Biochemist: The target is the YdhG-like domain-containing protein from Nocardioides.

Its sequence is: MTEVEAYLETLAQADADIIRGYYTRALELVPEAIPARKYGMAALAYRDRGLVAIVVRAHGFSLCPFGSAPIERAAWLLGGLPTSSGAVRFTADRLIPPAAFDQMVLDSREGIDARLTRS

The starting nanobody, numbered sequentially along the chain, is: QLQLVESGGGLVQAGGSMRLSCAASGFISIDVSGWHRQAPGKQRELVAKIFDSMTYYDDSVKGRFTISRDNTKNTVYLQMNSLKVEDTAVYYCAAEVISGDGSERYWGQGTQVTVSS

A model of the two together, with the target as the first chain:
Amino acid sequence: MTEVEAYLETLAQADADIIRGYYTRALELVPEAIPARKYGMAALAYRDRGLVAIVVRAHGFSLCPFGSAPIERAAWLLGGLPTSSGAVRFTADRLIPPAAFDQMVLDSREGIDARLTRS
Amino acid sequence: QLQLVESGGGLVQAGGSMRLSCAASGFISIDVSGWHRQAPGKQRELVAKIFDSMTYYDDSVKGRFTISRDNTKNTVYLQMNSLKVEDTAVYYCAAEVISGDGSERYWGQGTQVTVSS
């Protein structure tokens, strides 16, 4: 059982299904991603770095693309969903738009590749 | 002691079907299982992978190939249907064991799949 499945088993089925749907899409975009634990969160990792994590909060979900730049660049696609420097918050009634999700995941991957290529 | 052994490859006509198996021995657990392939003159590419309830397929095989895992036999399968000549390659089983923040990947020796027209 991976860290991702272990976390999802702690959730209500409806919440787990939402997170699985997003992780399935992330795997389509970044086939090399694998399940991991990053900063105490179940996550998908790419090249041993956090790619994306989605966790349940008191009032919905929080998506972390492991960097502020993916969030900032996607802001015009988020339709006013609340953000911080490290997360986008959403609910079952107000999901992250597909285009915003795709862009944040791909930008997270690009940031990882750029950082590792320069080293 | 850790070993992955592929089987089930061979010669098949286009449009035919074939099932590859990958038996794992010496592993306590495997977190991610996958199939890769390498055609002559090309780089090894990911074909399919599975972990828990999640699967991934390369676009070139979607709808034709199915990955599955039997945890009681510690074996992963690739069912290949509607085979095309361009599916001709050496197919490699991969297993990833995740510990801490890292992972270790292990490879099998490969099995040849040849699709004739």
């Amino acid at each position: 059982m991976t860290e991702v499945e272990a976390y999802l088993e702690t959730l209500a089925q409806a919440d787990a299904d939402i997170i699985r749907g997003y992780y399935t899409r992330a795997l389509e975009l970044v086939p090399e991603a694998i399940p991991a634990r990053k900063y105490g969160m179940a996550a998908l990792a790419y090249r041993d770095r956090g790619l994306v994590a989605i966790v349940v909060r008191a009032h919905g979900f929080s998506l972390c693309p492991f960097g502020s730049a993916p969030i900032e660049r996607a802001a015009w696609l988020l339709g006013g969903l609340p953000t911080s420097s490290g997360a986008v918050r959403f609910t079952a009634d107000r999901l992250i738009p597909p285009a915003a999700f795709d862009q944040m995941v791909l930008d997270s991957r690009e940031g990882i590749d750029a950082r590792l290529t320069r080293s | 002691q850790l070993q992955l052994v592929e089987s089930g490859g061979g010669l098949v006509q286009a449009g035919g079907s074939m099932r590859l198996s990958c038996a794992a021995s010496g592993f306590i657990s495997i977190d991610v299982s996958g199939w890769h392939r390498q055609a002559p003159g090309k780089q090894r590419e990911l074909v399919a992978k599975i972990f828990d309830s999640m699967t991934y397929y390369d676009d070139s095989v979607k709808g034709r190939f199915t990955i599955s895992r039997d945890n009681t036999k510690n074996t992963v399968y690739l069912q290949m249907n509607s085979l095309k000549v361009e599916d001709t390659a050496v197919y490699y089983c991969a297993a990833e064991v995740i510990s801490g923040d890292g992972s270790e990947r292990y490879w099998g020796q490969g099995t040849q799949v040849t699709v004739s027209s």

Structural biologist: All structures and binding effects here are computed estimates that only experiments could confirm.

Biochemist: The first trial makes E96Y and G102K in the binder's CDR3. What happens?

Structural biologist: The pair is predicted to be advantageous and gives us the working design. Binder E96 only grazes target I34, whereas Y96 packs against it, and an aromatic ring plausibly suits that hydrophobic strand residue better than a carboxylate. Position 102 just brushes target D48 either way, while binder M54 gains contact with target T24. The tyrosine is the likelier contributor, though neither mutation is tested alone.

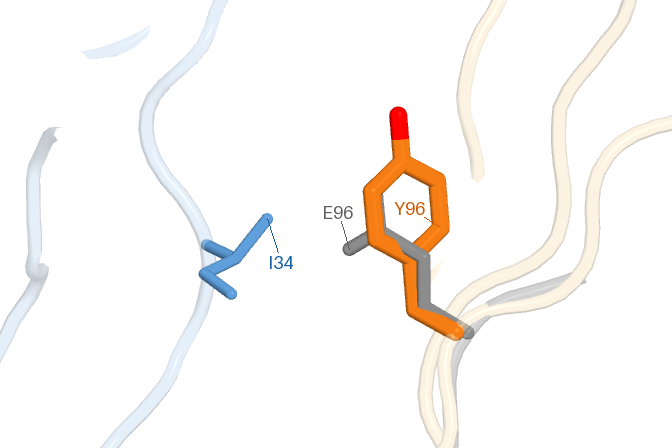
Binder mutation E96Y beside target I34, with the old side chain gray, the new one orange and the target residue blue. In every panel, a dashed line is a polar contact in that particular model; the text counts only contacts that most of the models share.

Biochemist: What about K49N and M54W in CDR2?

Structural biologist: This variant underperforms the working design in silico and is dropped. Binder K49 hydrogen-bonds to the backbone of target loop residues P31 and A33, but the shorter asparagine scarcely reaches P31. Binder M54 lies against target R20, Y23, T24 and L27. Tryptophan adds V4 and L8 and hydrogen-bonds to T24, but loses Y23. The missing lysine bonds may outweigh anything the larger ring offers.

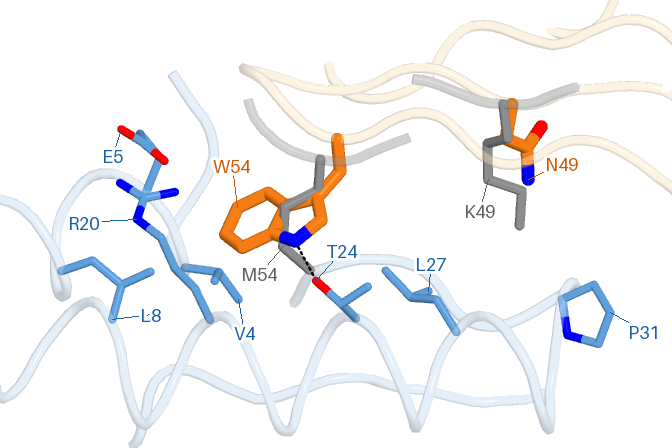
Binder mutations M54W and K49N with target V4, L8, R20, T24, L27 and P31.

Biochemist: Trial 3 combines S33T in CDR1, M54F in CDR2 and S99T in CDR3. How does it fare?

Structural biologist: It outperforms in silico, so all three mutations are carried forward. Binder F54 keeps target R20, Y23 and L27, gives up T24 and reaches V4 and L8. Neighbouring S53 gains a hydrogen bond to target E5. Positions 33 and 99 make no lasting contact before or after, so I suspect the benefit comes from the phenyl ring fitting this largely hydrophobic helical patch.

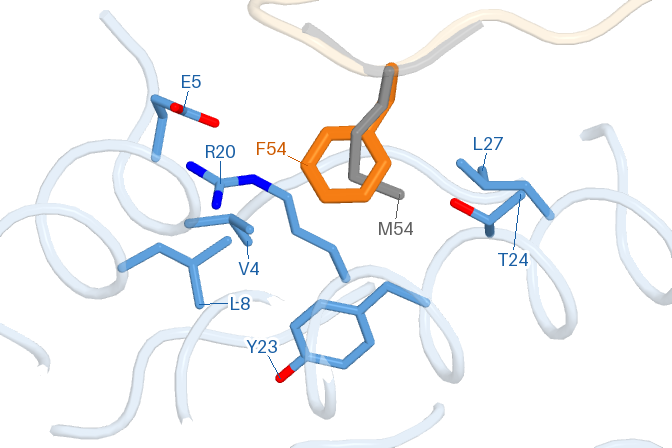
Binder mutation M54F among target V4, L8, R20, Y23, T24 and L27.

Biochemist: And K49N with Y56L, both in CDR2?

Structural biologist: That is predicted to be severely damaging, and the working design stands. Asparagine again loses the bonds to the target backbone. Binder Y56 rests on target E28 and P31, while leucine contacts L27 instead. Although binder L46 picks up target E32, S53 loses its bonds to target E5 and R20, and F54 loses target V4, suggesting that the disturbance spreads along CDR2.

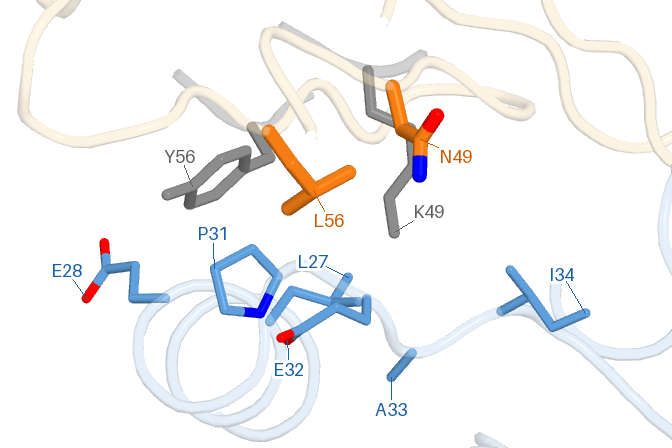
Binder mutations Y56L and K49N with target L27, E28, P31, E32 and A33.

Biochemist: What do K49L and D52N do in that loop?

Structural biologist: They underperform badly in silico and are discarded. No reliable binding geometry emerges, so I can only reason from the old contacts. Leucine cannot supply the lysine's side-chain hydrogen bonds. Binder D52 bonds to both the backbone and side chain of target T2, and asparagine may do that less well, even though it removes a negative charge near target E5.

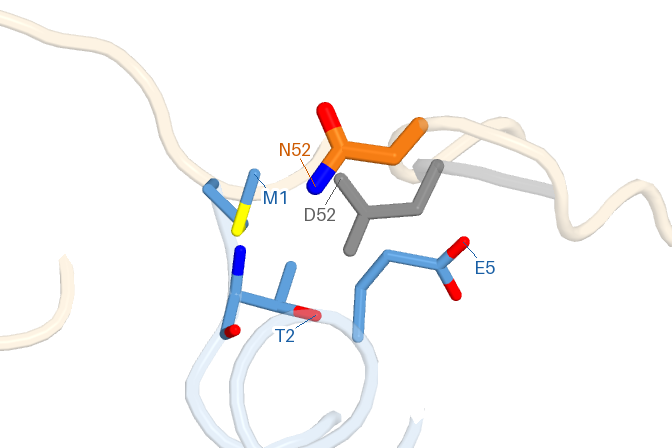
Binder mutation D52N beside target M1, T2 and E5.

Biochemist: Trial 6 changes two CDR2 neighbours, with D52W and S53N. What is the result?

Structural biologist: The prediction is that they are highly damaging, so neither stays. In the working design, D52 bonds to target T2 and S53 to target E5 and R20. The variant cannot be placed with confidence. Perhaps these closely spaced polar interactions need small side chains and leave little room for tryptophan.

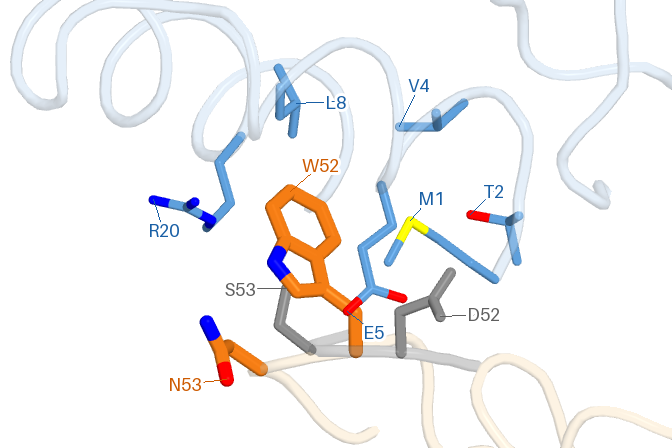
Binder mutations D52W and S53N with target M1, T2, E5 and R20.

Biochemist: How about D52R in CDR2, with Y96F and S103Y in CDR3?

Structural biologist: The combination greatly underperforms in silico and is set aside, with its docking uncertain. Arginine might seem a good partner for target E5, but it replaces a short hydrogen-bond acceptor at target T2 with a long donor. Binder Y96's packing against target I34 and S103's hydrogen bonds to target D48 are also at stake, so the blame cannot be assigned to one mutation.

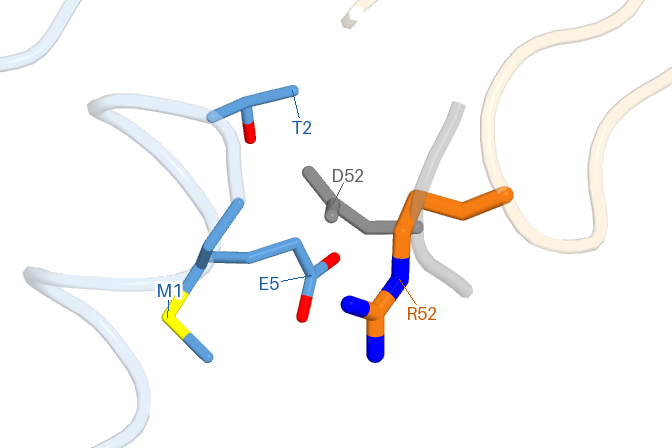
Binder mutation D52R near target M1, T2 and E5.

Biochemist: What follows from F51L and Y56W in CDR2, plus D101R in CDR3?

Structural biologist: They are predicted to be very damaging and are not kept. Binder F51 spans target T2, L27 and P35, Y56 covers target E28 and P31, and D101's backbone bonds to target K38. There is no trustworthy model of the new interface, but shrinking one aromatic side chain while enlarging another could spoil the fit of CDR2.

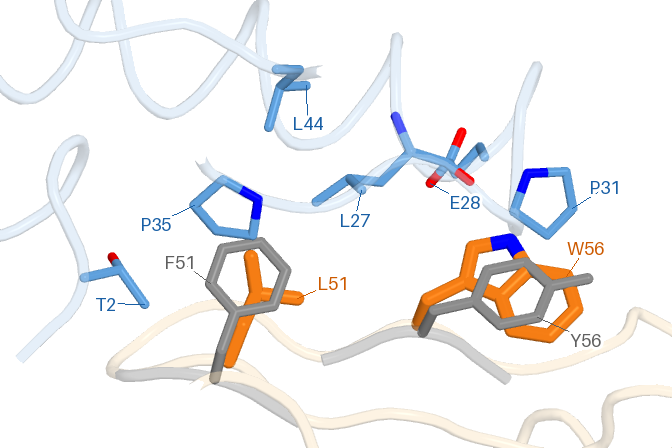
Binder mutations F51L and Y56W with target T2, L27, E28, P31 and P35.

Biochemist: Trial 9 pairs D31E in CDR1 with S103N in CDR3. How does it compare?

Structural biologist: It underperforms in silico, leaving the working design unchanged. The longer E31 packs against target T2, which D31 only skims. N103 touches target I34 and still hydrogen-bonds to target D48, but the bond from its own backbone is gone. Binder V32 also loses target I34. In the framework, K62 loses its salt bridge to target E28, although D59 escapes that residue's like charge. The losses apparently outweigh the gains.

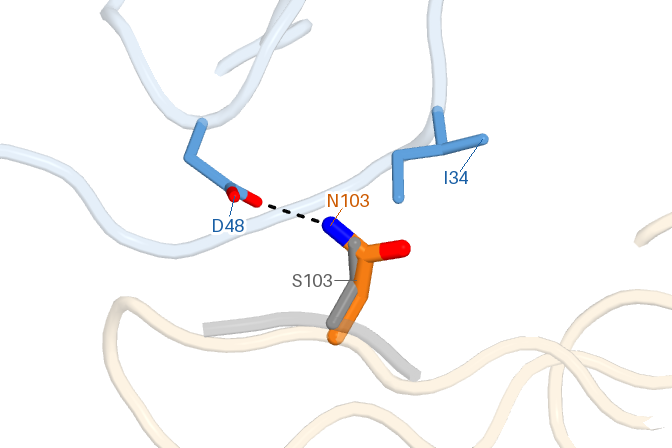
Binder mutation S103N beside target I34 and D48.

Biochemist: What about I28T and I30F in CDR1?

Structural biologist: These are predicted to be advantageous, and both join the working design. Neither position holds a steady contact with the target, before or after. Nearby binder D31, however, now packs against target M1 and hydrogen-bonds to its backbone. The mutations may reshape CDR1, but their own contacts do not explain the gain.

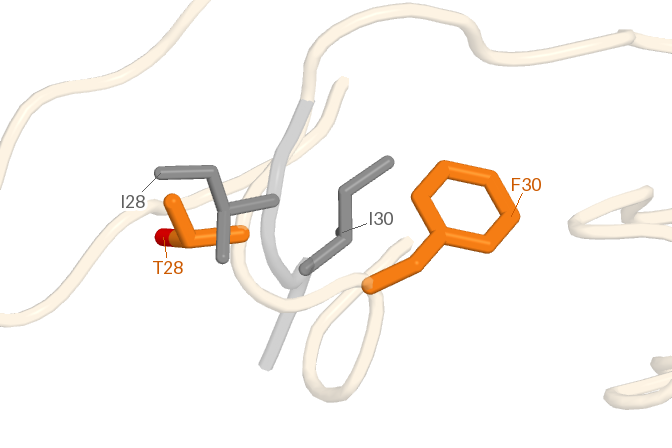
Binder mutations I28T and I30F, with no target residue close enough to be drawn.

Biochemist: Next come F54Y in CDR2 and I98V in CDR3. What is their effect?

Structural biologist: They underperform by a wide margin in silico and are rejected. Y54 contacts target Y23, T24 and L27 but loses V4, L8 and R20, perhaps because its hydroxyl fits poorly where phenylalanine sits. Binder S53 loses target R20, and Y56 loses target E28. The shorter V98 trades target I34 and P35 for A36, while binder D101 gains packing against target K38. Either mutation could be costly.

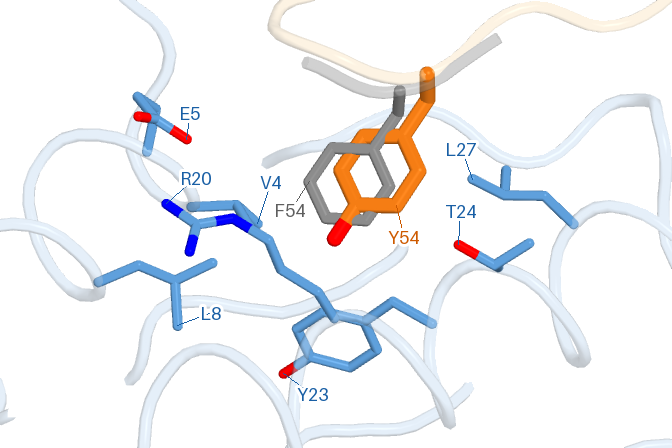
Binder mutation F54Y among target V4, L8, R20, Y23, T24 and L27.

Biochemist: And D31S in CDR1, together with D52Y and Y56N in CDR2?

Structural biologist: This set is predicted to be strongly damaging and goes no further. It replaces the aspartates that bond to target M1 and T2, along with the ring lying on target E28 and P31. The resulting complex is too uncertain to describe, but weakening the hold on both the target's N-terminus and its P31 loop would be a reasonable explanation.

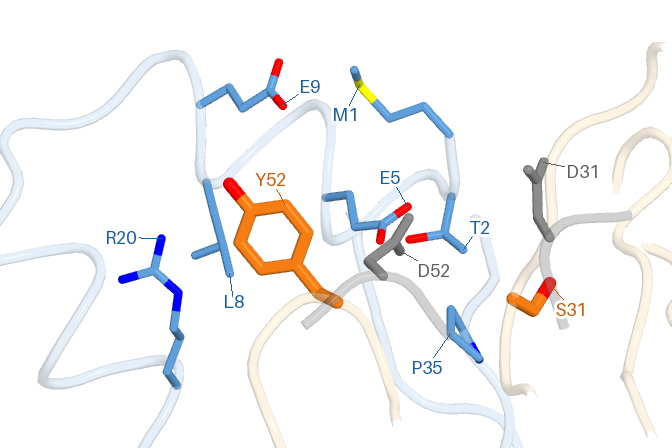
Binder mutations D52Y and D31S with target M1, T2, E5 and nearby residues.

Biochemist: Trial 13 puts I98M and S103F into CDR3. How does that go?

Structural biologist: In silico it underperforms sharply, so I98 and S103 remain. Methionine keeps target I34 but exchanges P35 for A36. Phenylalanine packs against target I34 and D48, yet loses the hydrogen bonds that serine makes to D48 through its backbone and hydroxyl. Extra hydrophobic bulk seems a poor substitute for polar partners beside a carboxylate.

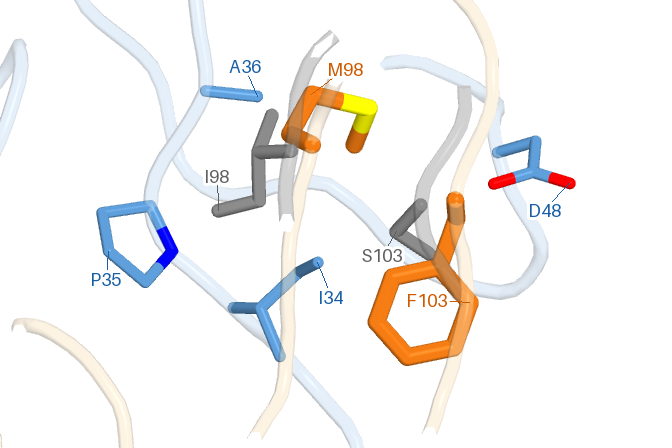
Binder mutations I98M and S103F with target I34, P35, A36 and D48.

Biochemist: What happens with F51Y and D52T in CDR2?

Structural biologist: The pair is predicted to be severely damaging and is left behind. With no dependable placement of the binder, the reasons are tentative. Tyrosine brings a hydroxyl into F51's mostly nonpolar site by target L27 and P35, while threonine lacks the carboxylate that D52 presents to target T2.

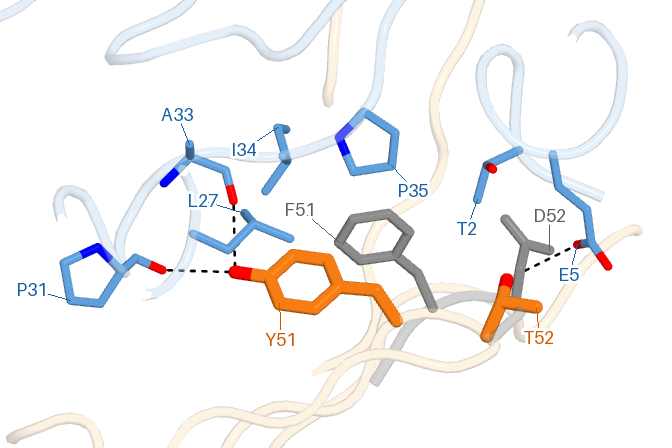
Binder mutations F51Y and D52T with target T2, E5, L27 and P35.

Biochemist: And F51T with S53H, in the same loop?

Structural biologist: That variant underperforms heavily in silico and is also dropped, again without a credible bound arrangement. Threonine is probably too small to bridge target T2, L27 and P35 as F51 does. Histidine may be too bulky to reproduce S53's hydrogen bond to target R20.

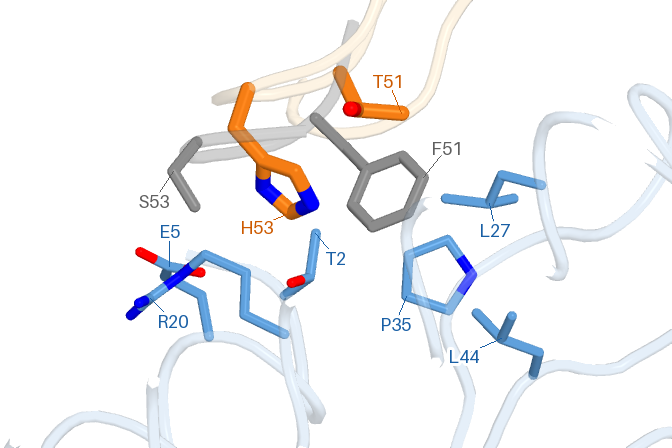
Binder mutations F51T and S53H with target T2, E5, R20, L27 and P35.

Biochemist: Trial 16 makes D101G and S103A in CDR3. What is predicted?

Structural biologist: They are predicted to be damaging, and the working design holds. G101 loses the backbone hydrogen bond to target K38, possibly because glycine loosens the loop. A103 keeps its backbone bond to target D48 but has no hydroxyl for the side-chain bond. Binder K102 gains packing against D48, while Y96 loses target I34.

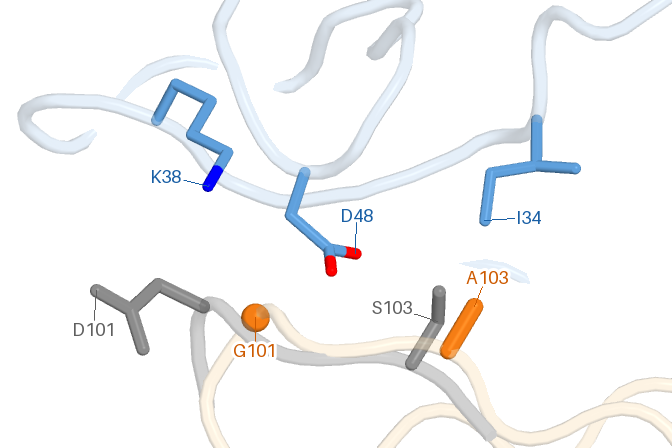
Binder mutations S103A and D101G with target I34, K38 and D48.

Biochemist: How do I98V and S103K, also in CDR3, turn out?

Structural biologist: They greatly underperform in silico and are not adopted. Valine again leaves target I34 and P35 for A36. Lysine could in principle pair with target D48, but here it lies against I34 and the D48 hydrogen bonds disappear. Binder D101 also loses its backbone bond to target K38, suggesting that CDR3 sits less well along these strands.

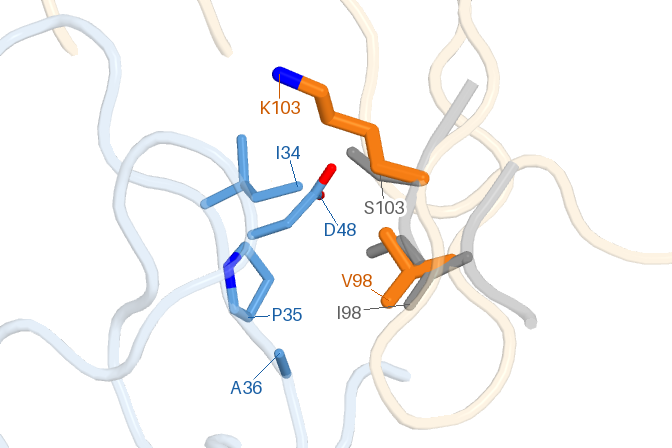
Binder mutations S103K and I98V with target I34, P35, A36 and D48.

Biochemist: What about F54Y and Y57F in CDR2?

Structural biologist: Together they are predicted to be highly damaging, and neither is retained. Y54 contacts target R20, T24 and L27, losing V4, L8 and Y23. Position 57 gives up only a glancing contact with target E28. Binder S53 loses target R20, and both Y56 and K62 lose E28. Several of these losses recur in both F54Y trials, which points toward the added hydroxyl without isolating it.

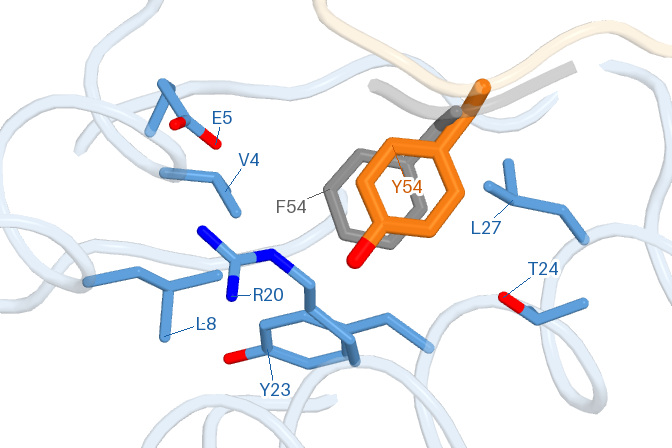
Binder mutation F54Y with target V4, L8, R20, Y23, T24 and L27.

Biochemist: Trial 19 combines F54I and Y56N in CDR2. How does it fare?

Structural biologist: It underperforms drastically in silico and is discarded. The prediction settles on no convincing complex. Branched isoleucine probably cannot cover the helical patch as F54's ring does, and asparagine lacks the broad face that Y56 lays on target E28 and P31.

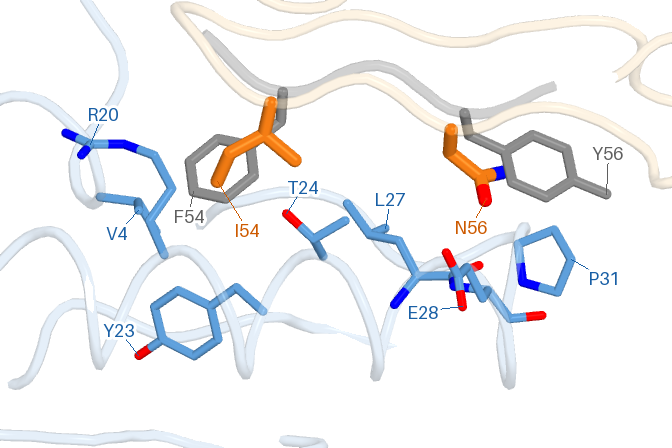
Binder mutations F54I and Y56N with target V4, R20, Y23, L27, E28 and P31.

Biochemist: Which design comes out best overall?

Structural biologist: The one from trial 10, carrying I28T, I30F, S33T, M54F, E96Y, S99T and G102K. It far outperforms the starting nanobody in silico, and its interface is predicted with confidence.

Its sequence is: QLQLVESGGGLVQAGGSMRLSCAASGFTSFDVTGWHRQAPGKQRELVAKIFDSFTYYDDSVKGRFTISRDNTKNTVYLQMNSLKVEDTAVYYCAAYVITGDKSERYWGQGTQVTVSS

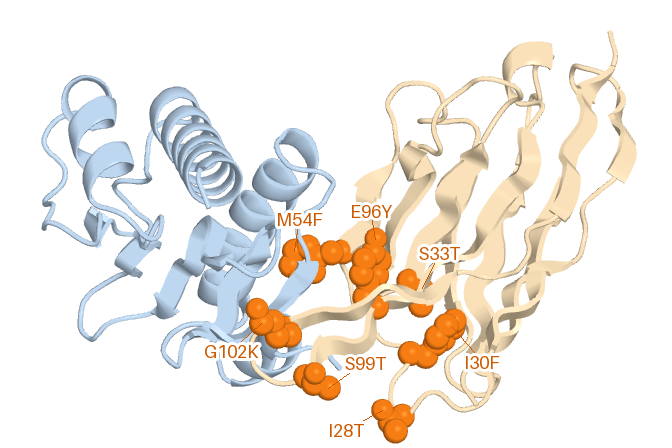
The whole final complex, with the target pale blue, the binder pale orange and side chains that differ from the start as orange spheres.

Biochemist: So what does this target want from a binder?

Structural biologist: Every trial changes several residues, so individual preferences are inferences. The predictions favor an interface centred on CDR2, with phenylalanine at 51 against target L27 and P35, phenylalanine at 54 in the helical patch around target V4, L8 and Y23, and tyrosine at 56 over target E28 and P31. Hydrogen bonds flank those rings: a long lysine at 49 reaches the backbone of target P31 and A33, a short aspartate at 52 engages target T2, and a small serine at 53 meets target R20.

In CDR3, they favor tyrosine at 96 and isoleucine at 98 on the target's I34 strand, a backbone bond from D101 to target K38, and serine at 103 for target D48. At the edges, binder D31 holds target M1 and framework K62 pairs with target E28.

The predictions argue against shortening binder K49, adding hydroxyls to F51 or F54, removing the rings at 51, 54 or 56, and replacing I98 or S103. They also favor keeping D52 despite its like charge with target E5, since every variant that replaces it loses a well-defined interface.